The target is an anti-sigma factor antagonist from an Acidobacteriota bacterium.

Target sequence: MTIRQDKHGRAIVLHLAGPLGVGRSVRHLRAAVGRALARGGRGLVLDLSGVGYLDAAGIGALISCHRRALRVSQRIVLTGLRRHVRDVLGVTRLAGQLGEAADEEQAVRVLDQYAARRDLPPHIATLSCA

Starting binder sequence: PSSKKIKKVFKKARKDWKKSKDLEKVFEKMGEYLEKNGIPEEERGRLFMQWFKENVKSKELLRLLQ

Predicted starting complex, target first:
């Protein structure tokens, strides 16, 4: 698996290509996400359009990355889910919980929405959900 | 590798899961054991999914995402 880093506006985008799960893919993802989160900001976009295979180790890696992001007040948004990956994440209901967007532009808007909600008092944050 | 060895690693992975609730560490340890015992990469992925479906409940996953 390969990971290419890019920018879309102020967000970091990680473009994954290849299988996510067995082998070294989990370590590669963990390292790239760690570096992206360390730069600060609102979070990052994971582009999975090059990912055709996902197994339980990949699921575990995505959950771990999500939890790491939350610990530093950032979020991760997924985009480019292919049919097989969407099906696997759908069975576990993870796509809705991790955040999903149709494309990078929408993903950046979703990150901005998470950040805006985070910065409001809790009762006000729930009123501004659209 | 024998069915007995696979059952042994599944049992250990279940113990690790109950202690840590850390799927990444569970699969890292399971993968090392299976690789050491000559299990091909494709079969390791299948075994991960099998163990996951048998041992991890939806409520536990939702809890990890909070």

All structures here, and the effects of all substitutions, are computed predictions rather than measurements.

## Candidate 1

Problem: In the starting binder, our first parent, Leu64 and Leu65 of helix 4 together cover target Ile63, His66, Arg67, Leu94 and Gln97. Statement: L64M+L65N would impair recognition of the target. True?

Solution: True, predicted recognition is severely impaired, and no reliable binding pose emerges. Polar Asn probably suits this largely hydrophobic patch poorly, though Met may share the blame.

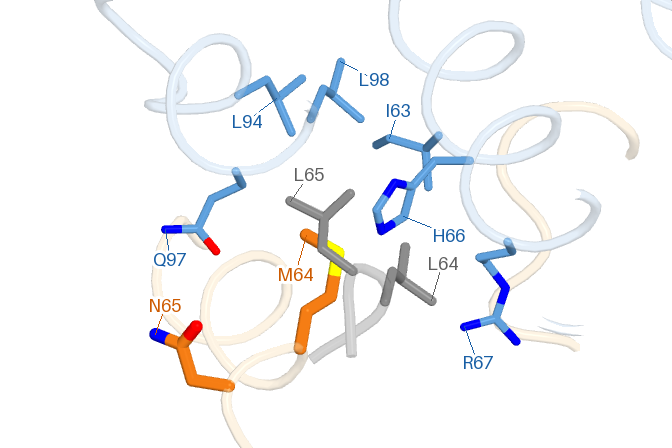
L64M+L65N overlaid on the parent's pose, with old side chains gray, new ones orange, and target residues, including Ile63, Arg67 and Leu94, blue. The close-ups each come from a single predicted structure, whose polar contacts are dashed; some don't hold up in repeat predictions, and the text doesn't count them.

## Candidate 2

Problem: Binder Phe52, in helix 3, touches target Ala56, Ile59 and Thr92, while binder Leu64 meets target Ile63 and Arg67. Would F52Y+L64F be predicted to bind more weakly than the parent, or more strongly?

Solution: Stronger binding is predicted, and this candidate becomes the parent. Tyr52 lies against target Val91 and Thr92, and Phe64 keeps the leucine's partners without its backbone hydrogen bond. The binder shifts, trading some contacts for others: its Glu24 gains a salt bridge to target Arg67, and its Phe27 reaches target Ile59 and Gly60. The larger side chains may favor this seating, but their effects cannot be separated.

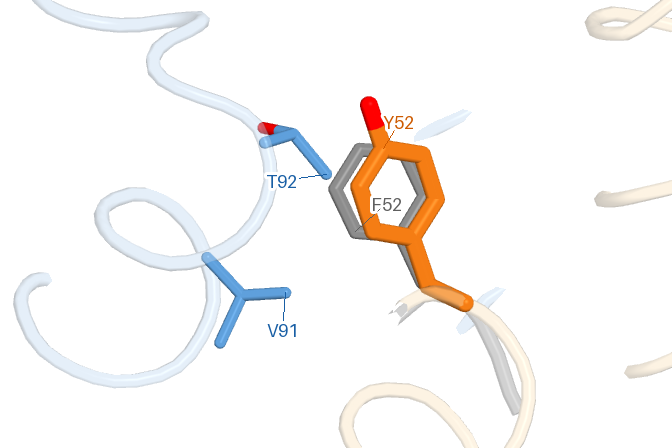
F52Y beside target Val91 and Thr92, with the old binder overlaid on the new pose.

## Candidate 3

Problem: Binder Glu35, in helix 2, rests on target Val22. Might E35V be expected to bind more poorly?

Solution: No; it is predicted to bind better and is carried forward. Val35 touches the same loop residue, whose nonpolar side chain presumably prefers a hydrocarbon neighbor to a charged one.

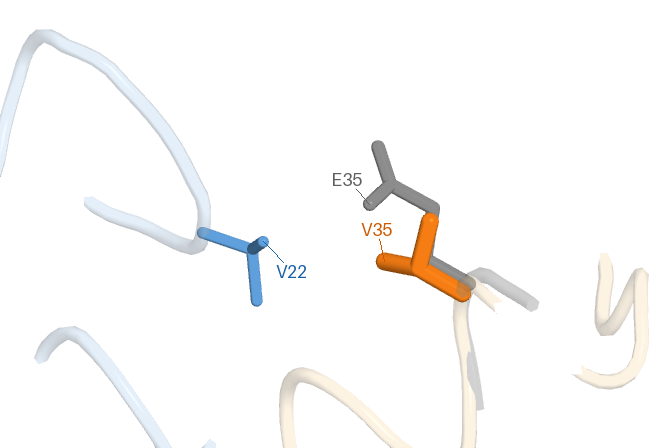
E35V beside target Val22.

## Candidate 4

Problem: In binder helix 3, Glu41 leans on target Tyr53, while Arg46 has no lasting target contact. Statement: E41K+R46E would impair recognition. True?

Solution: Not true; predicted recognition stays about level, and the parent is kept. Lys41 still meets the tyrosine and Glu46 finds no partner, which may be why the two charge reversals are tolerated.

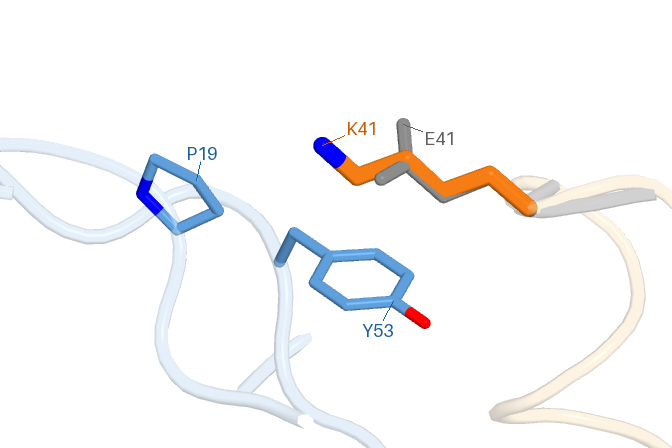
E41K near target Pro19 and Tyr53.

## Candidate 5

Problem: Binder Val35 sits against target Val22. Would V35K be predicted to bind more weakly than the parent, or more strongly?

Solution: Far more weakly, by prediction. Lys35 still reaches Val22, and the binder even gains contacts elsewhere, including a salt bridge to target Arg30. Since both Glu and Lys trail Val, charge of either sign seems unwelcome here.

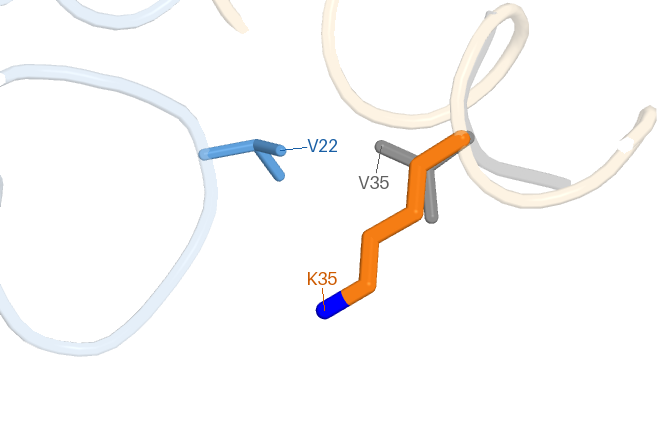
V35K beside target Val22.

## Candidate 6

Problem: Binder Met49, in helix 3, lies along target Asp87, Val88 and Val91. Might M49W be expected to bind more poorly?

Solution: Yes, much poorer binding is expected. Trp49 retains only Val91, while binder Phe48 loses target Val88 and binder Lys53 loses target Val91. The bulky, rigid indole probably cannot follow the surface as flexible Met does.

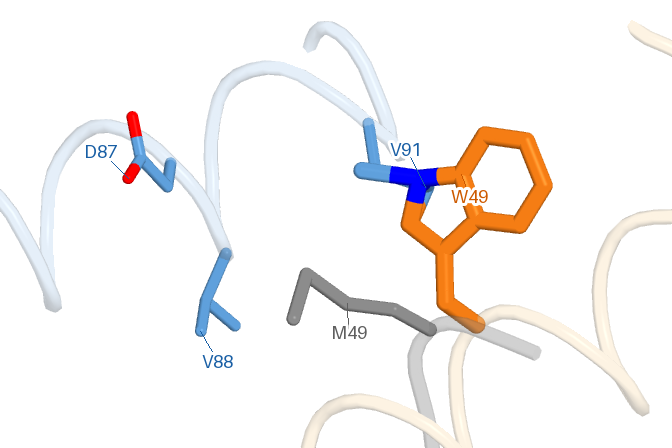
M49W with target Asp87, Val88 and Val91.

## Candidate 7

Problem: Binder Phe27, in helix 2, covers target Ile59, Gly60 and Ile63, and binder Tyr52 meets target Val91 and Thr92. Statement: F27Y+Y52W would impair recognition. True?

Solution: True, predicted recognition falls sharply, and the binder cannot be placed with confidence. A buried hydroxyl at 27, an oversized ring at 52, or both could be responsible.

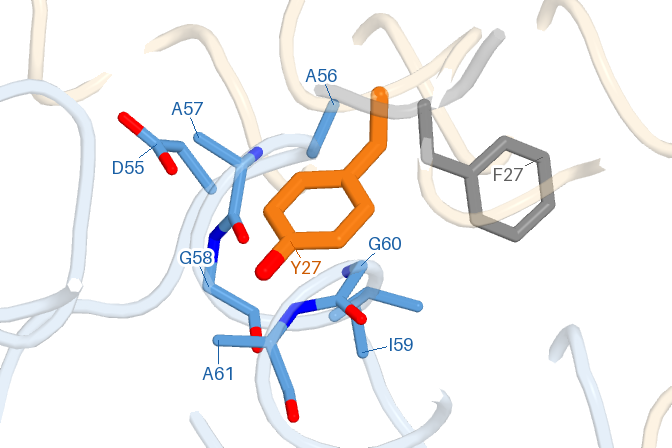
F27Y overlaid on the parent's pose near target Ala56, Ile59 and Gly60.

## Candidate 8

Problem: Binder Phe48, in helix 3, nestles among target Ala56, Ile59, Val88 and Thr92, with binder Tyr52 on target Val91 and Thr92. Would F48Y+Y52F be expected to bind more weakly than the parent, or more strongly?

Solution: Much weaker binding is predicted, with no dependable pose. The pair effectively moves a hydroxyl from one ring to the other, plausibly into surroundings too tight and nonpolar for it.

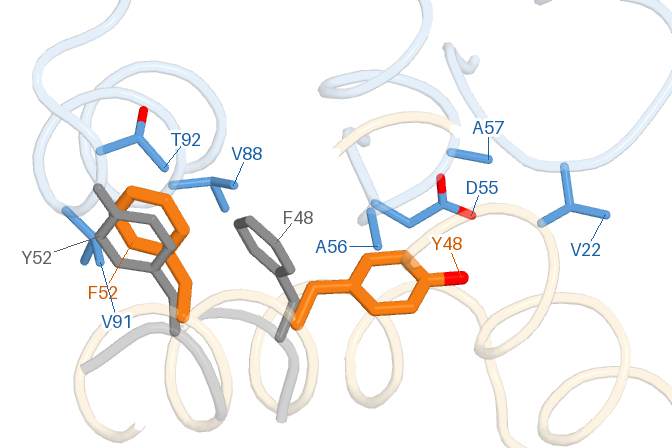
F48Y+Y52F overlaid on the parent's pose near target Ala56, Val88, Val91 and Thr92.

## Candidate 9

Problem: Binder Glu28, in helix 2, forms a salt bridge with target Arg30, and binder Phe48 fills the patch around target Ile59 and Val88. Might E28Q+F48L be expected to bind more poorly?

Solution: Yes, far poorer binding is expected, and the pose is uncertain. Neutral Gln cannot form the salt bridge and Leu may underfill the patch; either could matter.

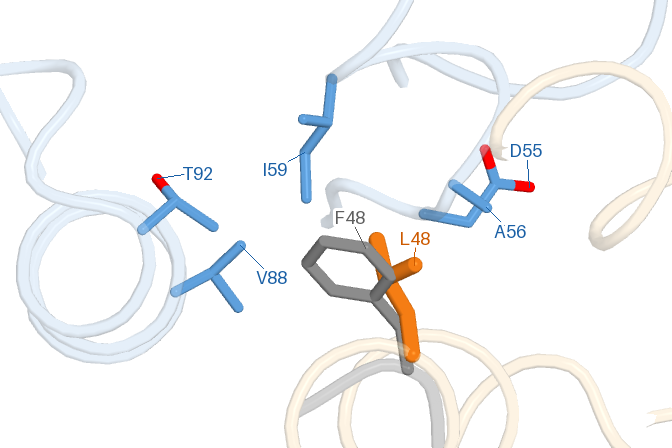
F48L among target Ala56, Ile59, Val88 and Thr92.

## Candidate 10

Problem: Binder Val35 touches target Val22, and binder Tyr52 touches target Val91 and Thr92. Statement: V35I+Y52L would impair recognition. True?

Solution: True, the predicted loss is large. Ile35 keeps its partner, but Leu52 has no consistent one. Binder Phe48 also loses target Val88 and Thr92, and binder Glu28 loses its salt bridge. This suggests the missing ring is the cause, although neither substitution is tested alone.

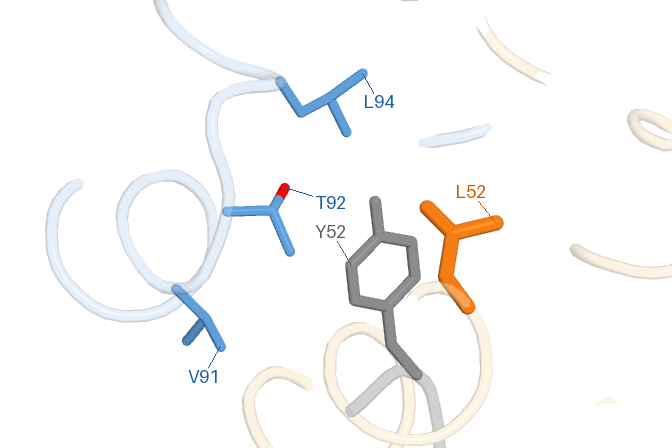
Y52L near target Val91, Thr92 and Leu94.

## Candidate 11

Problem: In binder helix 3, Arg44 grazes target Tyr53 and Asp55, and Gly45 just reaches target Leu54, His84 and Val88. Would R44P+G45A be predicted to bind more weakly than the parent, or more strongly?

Solution: Far more weakly, by prediction, and no clear pose is found. Proline may disrupt the helix, and even alanine's methyl could crowd a close approach to the target.

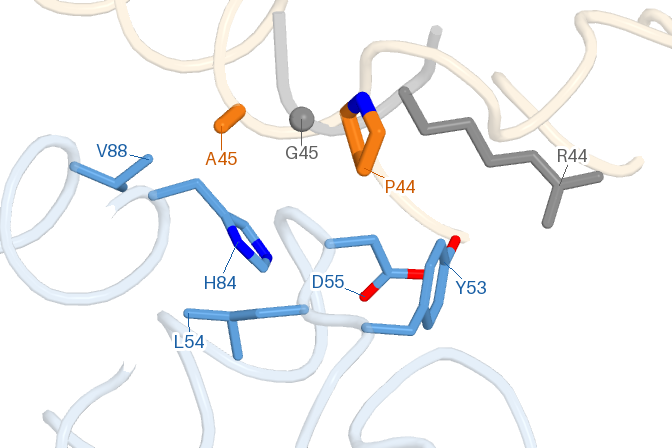
R44P+G45A near target Tyr53, Leu54, Asp55, His84 and Val88.

## Candidate 12

Problem: Binder Lys53, in helix 3, lies against target Val91. Might K53F be expected to bind more poorly?

Solution: Yes, much poorer binding is expected. Phe53 makes no sustained target contact. Lysine's flexible chain may reach where a rigid ring cannot, though this hardly explains so large a drop.

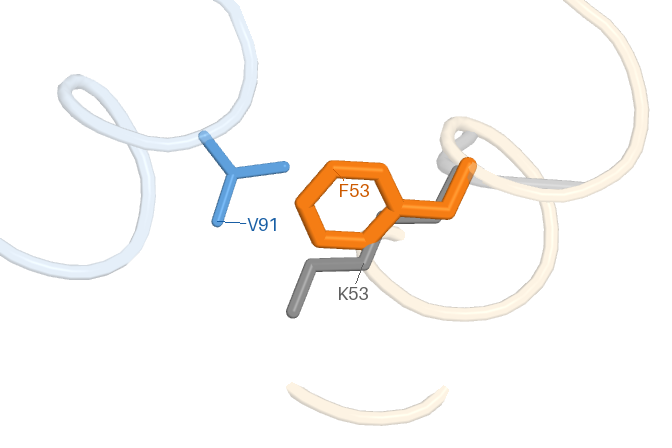
K53F near target Val91.

## Candidate 13

Problem: Binder Phe27 spans target Ile59, Gly60 and Ile63, while binder Phe64 meets target Ile63 and Arg67. Statement: F27Y+F64R would impair recognition. True?

Solution: True, computed recognition is greatly impaired, leaving no trustworthy pose. Arg64 would bring positive charge close to target Arg67, and Tyr27 may again bury a hydroxyl.

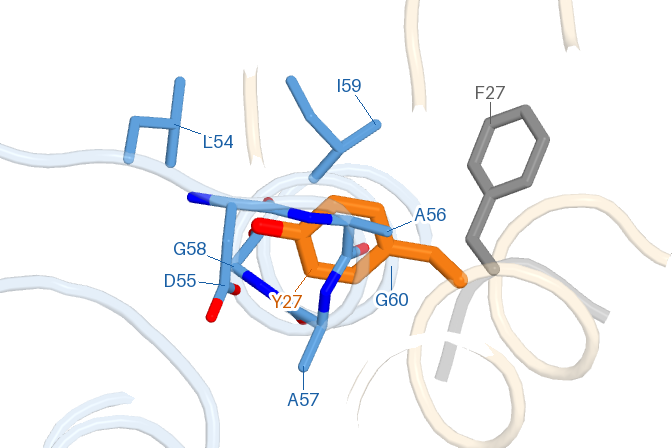
F27Y overlaid on the parent's pose near target Ala56, Ile59 and Gly60.

## Candidate 14

Problem: Binder Glu41 rests on target Tyr53, and binder Arg44 brushes target Tyr53 and Asp55. Would E41L+R44Q be expected to bind more weakly than the parent, or more strongly?

Solution: Computed binding is much weaker, with the pose unresolved. Arg44 may offer useful charge near the aspartate, but these light contacts do not establish a cause.

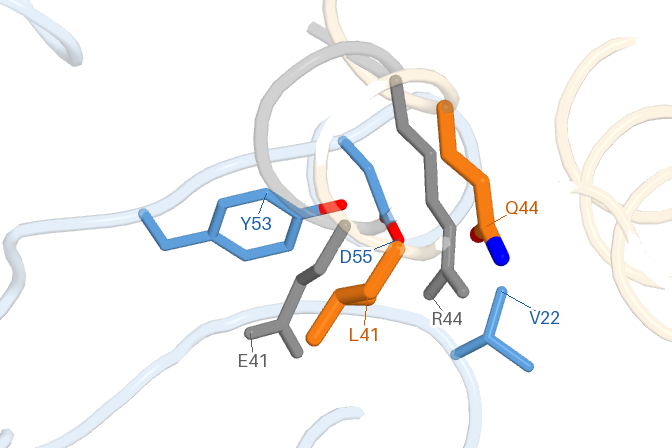
E41L+R44Q near target Val22, Tyr53 and Asp55.

## Candidate 15

Problem: Binder Arg44 skims target Tyr53 and Asp55, while binder Tyr52 covers target Val91 and Thr92. Might R44I+Y52R be expected to bind more poorly?

Solution: Yes, far poorer binding is expected, without a reliable pose. The pair puts a hydrophobic group near an acid and a charge near a valine, both plausible mismatches.

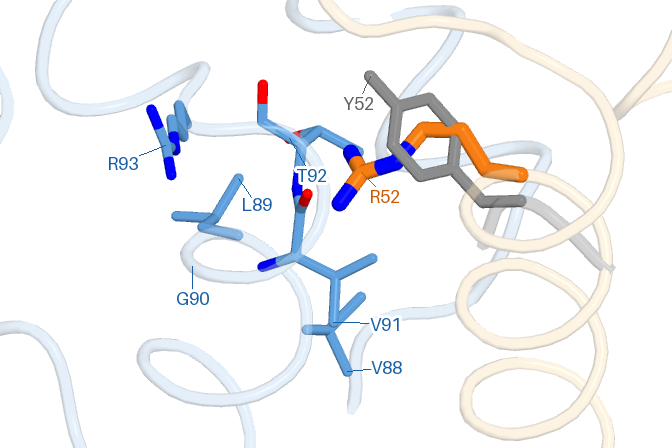
Y52R overlaid on the parent's pose near target Val91, Thr92 and Arg93.

## Candidate 16

Problem: Binder Phe48 contacts target Ala56, Ile59, Val88 and Thr92, and binder Lys53 contacts target Val91. Statement: F48Y+K53D would impair recognition. True?

Solution: True, predicted recognition drops steeply, and placement is uncertain. The hydroxyl at 48 is again suspect, and short, charged Asp probably cannot reproduce lysine's packing.

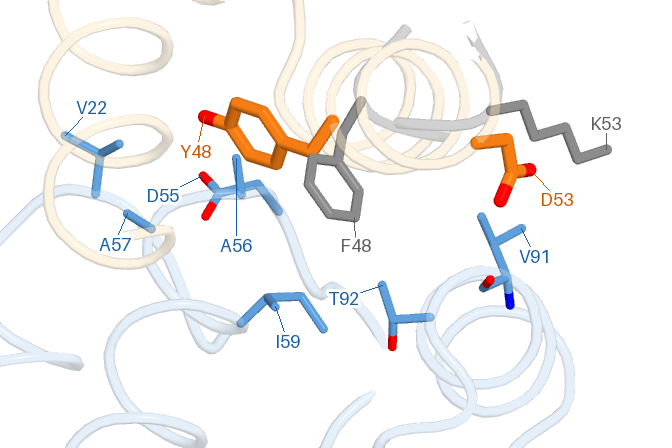
F48Y+K53D overlaid on the parent's pose near target Ala56, Ile59, Val91 and Thr92.

## Candidate 17

Problem: Binder Glu41 touches target Tyr53, while binder Ser58, in helix 4, has no regular partner. Would E41K+S58Q be predicted to bind more weakly than the parent, or more strongly?

Solution: Stronger binding is expected, and this candidate becomes the parent. Lys41 stays on the tyrosine, while Gln58 hydrogen-bonds to the backbone of target Thr92 and lies against target Arg93. Glutamine's longer reach is a plausible reason, since E41K+R46E changed little, but S58Q is not tested alone.

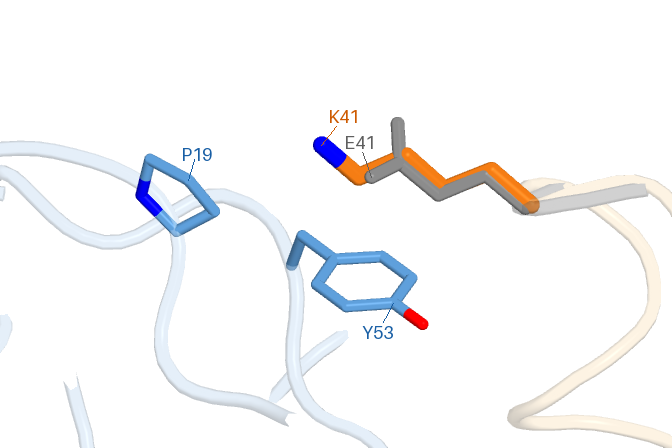
E41K near target Pro19 and Tyr53.

## Candidate 18

Problem: Binder Gly31, in helix 2, only just meets target Val22, Ala56 and Ala57, and binder Arg44 grazes target Tyr53 and Asp55. Might G31A+R44K be expected to bind more poorly?

Solution: Yes, poorer binding is expected. Ala31 presses against the same three target residues and Lys44 keeps a light touch, but binder Val35 loses target Val22. The added methyl may act as a wedge, though Lys44 could also contribute.

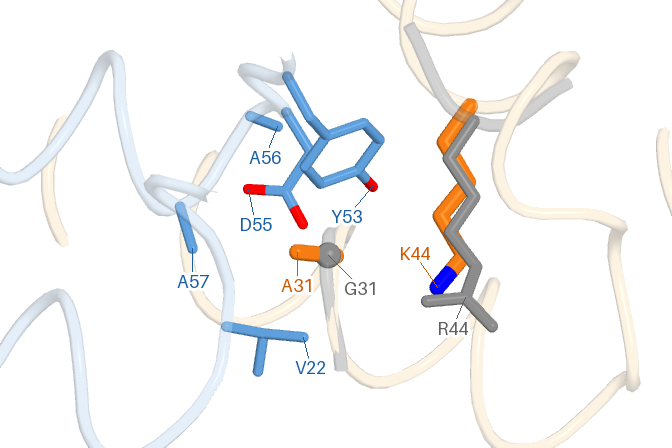
G31A+R44K with target Val22, Tyr53, Asp55, Ala56 and Ala57.

## Candidate 19

Problem: Binder Lys41 leans on target Tyr53, and binder Gln58 engages target Arg93 and the Thr92 backbone. Statement: K41N+Q58L would impair recognition. True?

Solution: True, predicted recognition is much worse. Asn41 and Leu58 keep the packing, but leucine's side chain cannot hydrogen-bond. Target Thr92 loses binder Leu61, while its backbone gains a bond from binder Tyr52. Losing glutamine's bond may matter, though the contacts leave the size of the drop unexplained.

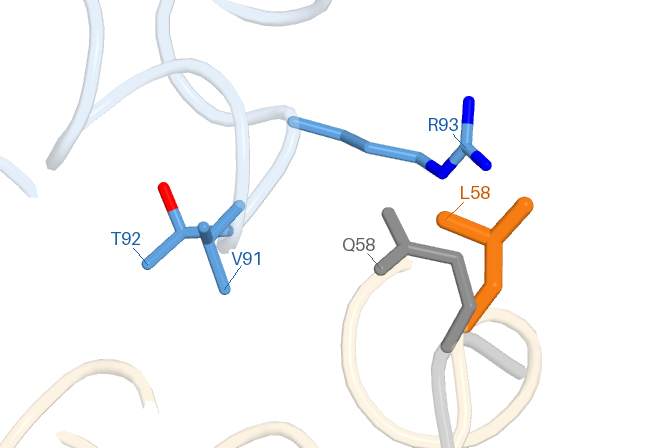
Q58L near target Val91, Thr92 and Arg93.

## What the target favors

Candidate 17 is the best design, carrying E35V+E41K+F52Y+S58Q+L64F, and is predicted to bind far better than the starting binder.

Final sequence: PSSKKIKKVFKKARKDWKKSKDLEKVFEKMGEYLVKNGIPKEERGRLFMQWYKENVKQKELLRFLQ

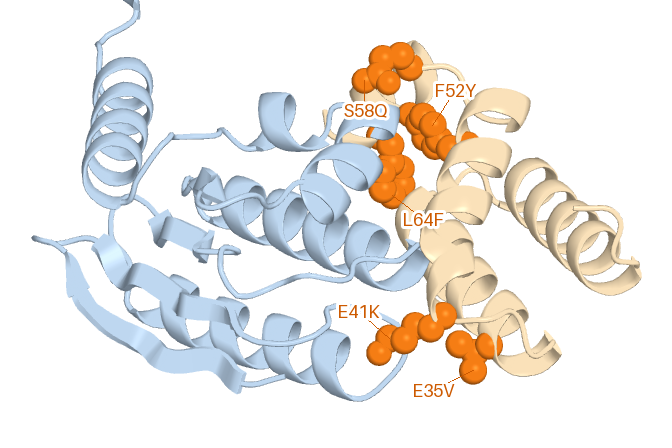
The final complex, with the target pale blue, the binder pale orange and the substituted side chains as orange spheres.

The predictions favor a hydrophobic center, with binder Phe27 and Phe48 covering target Ala56, Ile59 and their neighbors. Beside it, they favor flexible Met49 and Lys53 and aromatic Tyr52 around target Val91, and nonpolar Phe64 and Leu65 around target Ile63. At the edges, the preferred binder offers small, nonpolar Val35 to target Val22, acidic Glu24 to target Arg67, and hydrogen-bonding Gln58 to the target's Thr92 backbone. Binder position 41 appears to accept either Glu or Lys.

The clearest things to avoid in the binder are charge at 35, Trp at 49 and Phe at 53. Paired substitutions argue less firmly against Tyr at 27 or 48, polar residues at 64 or 65, and replacing Tyr52, Arg44, Gly31 or Gly45.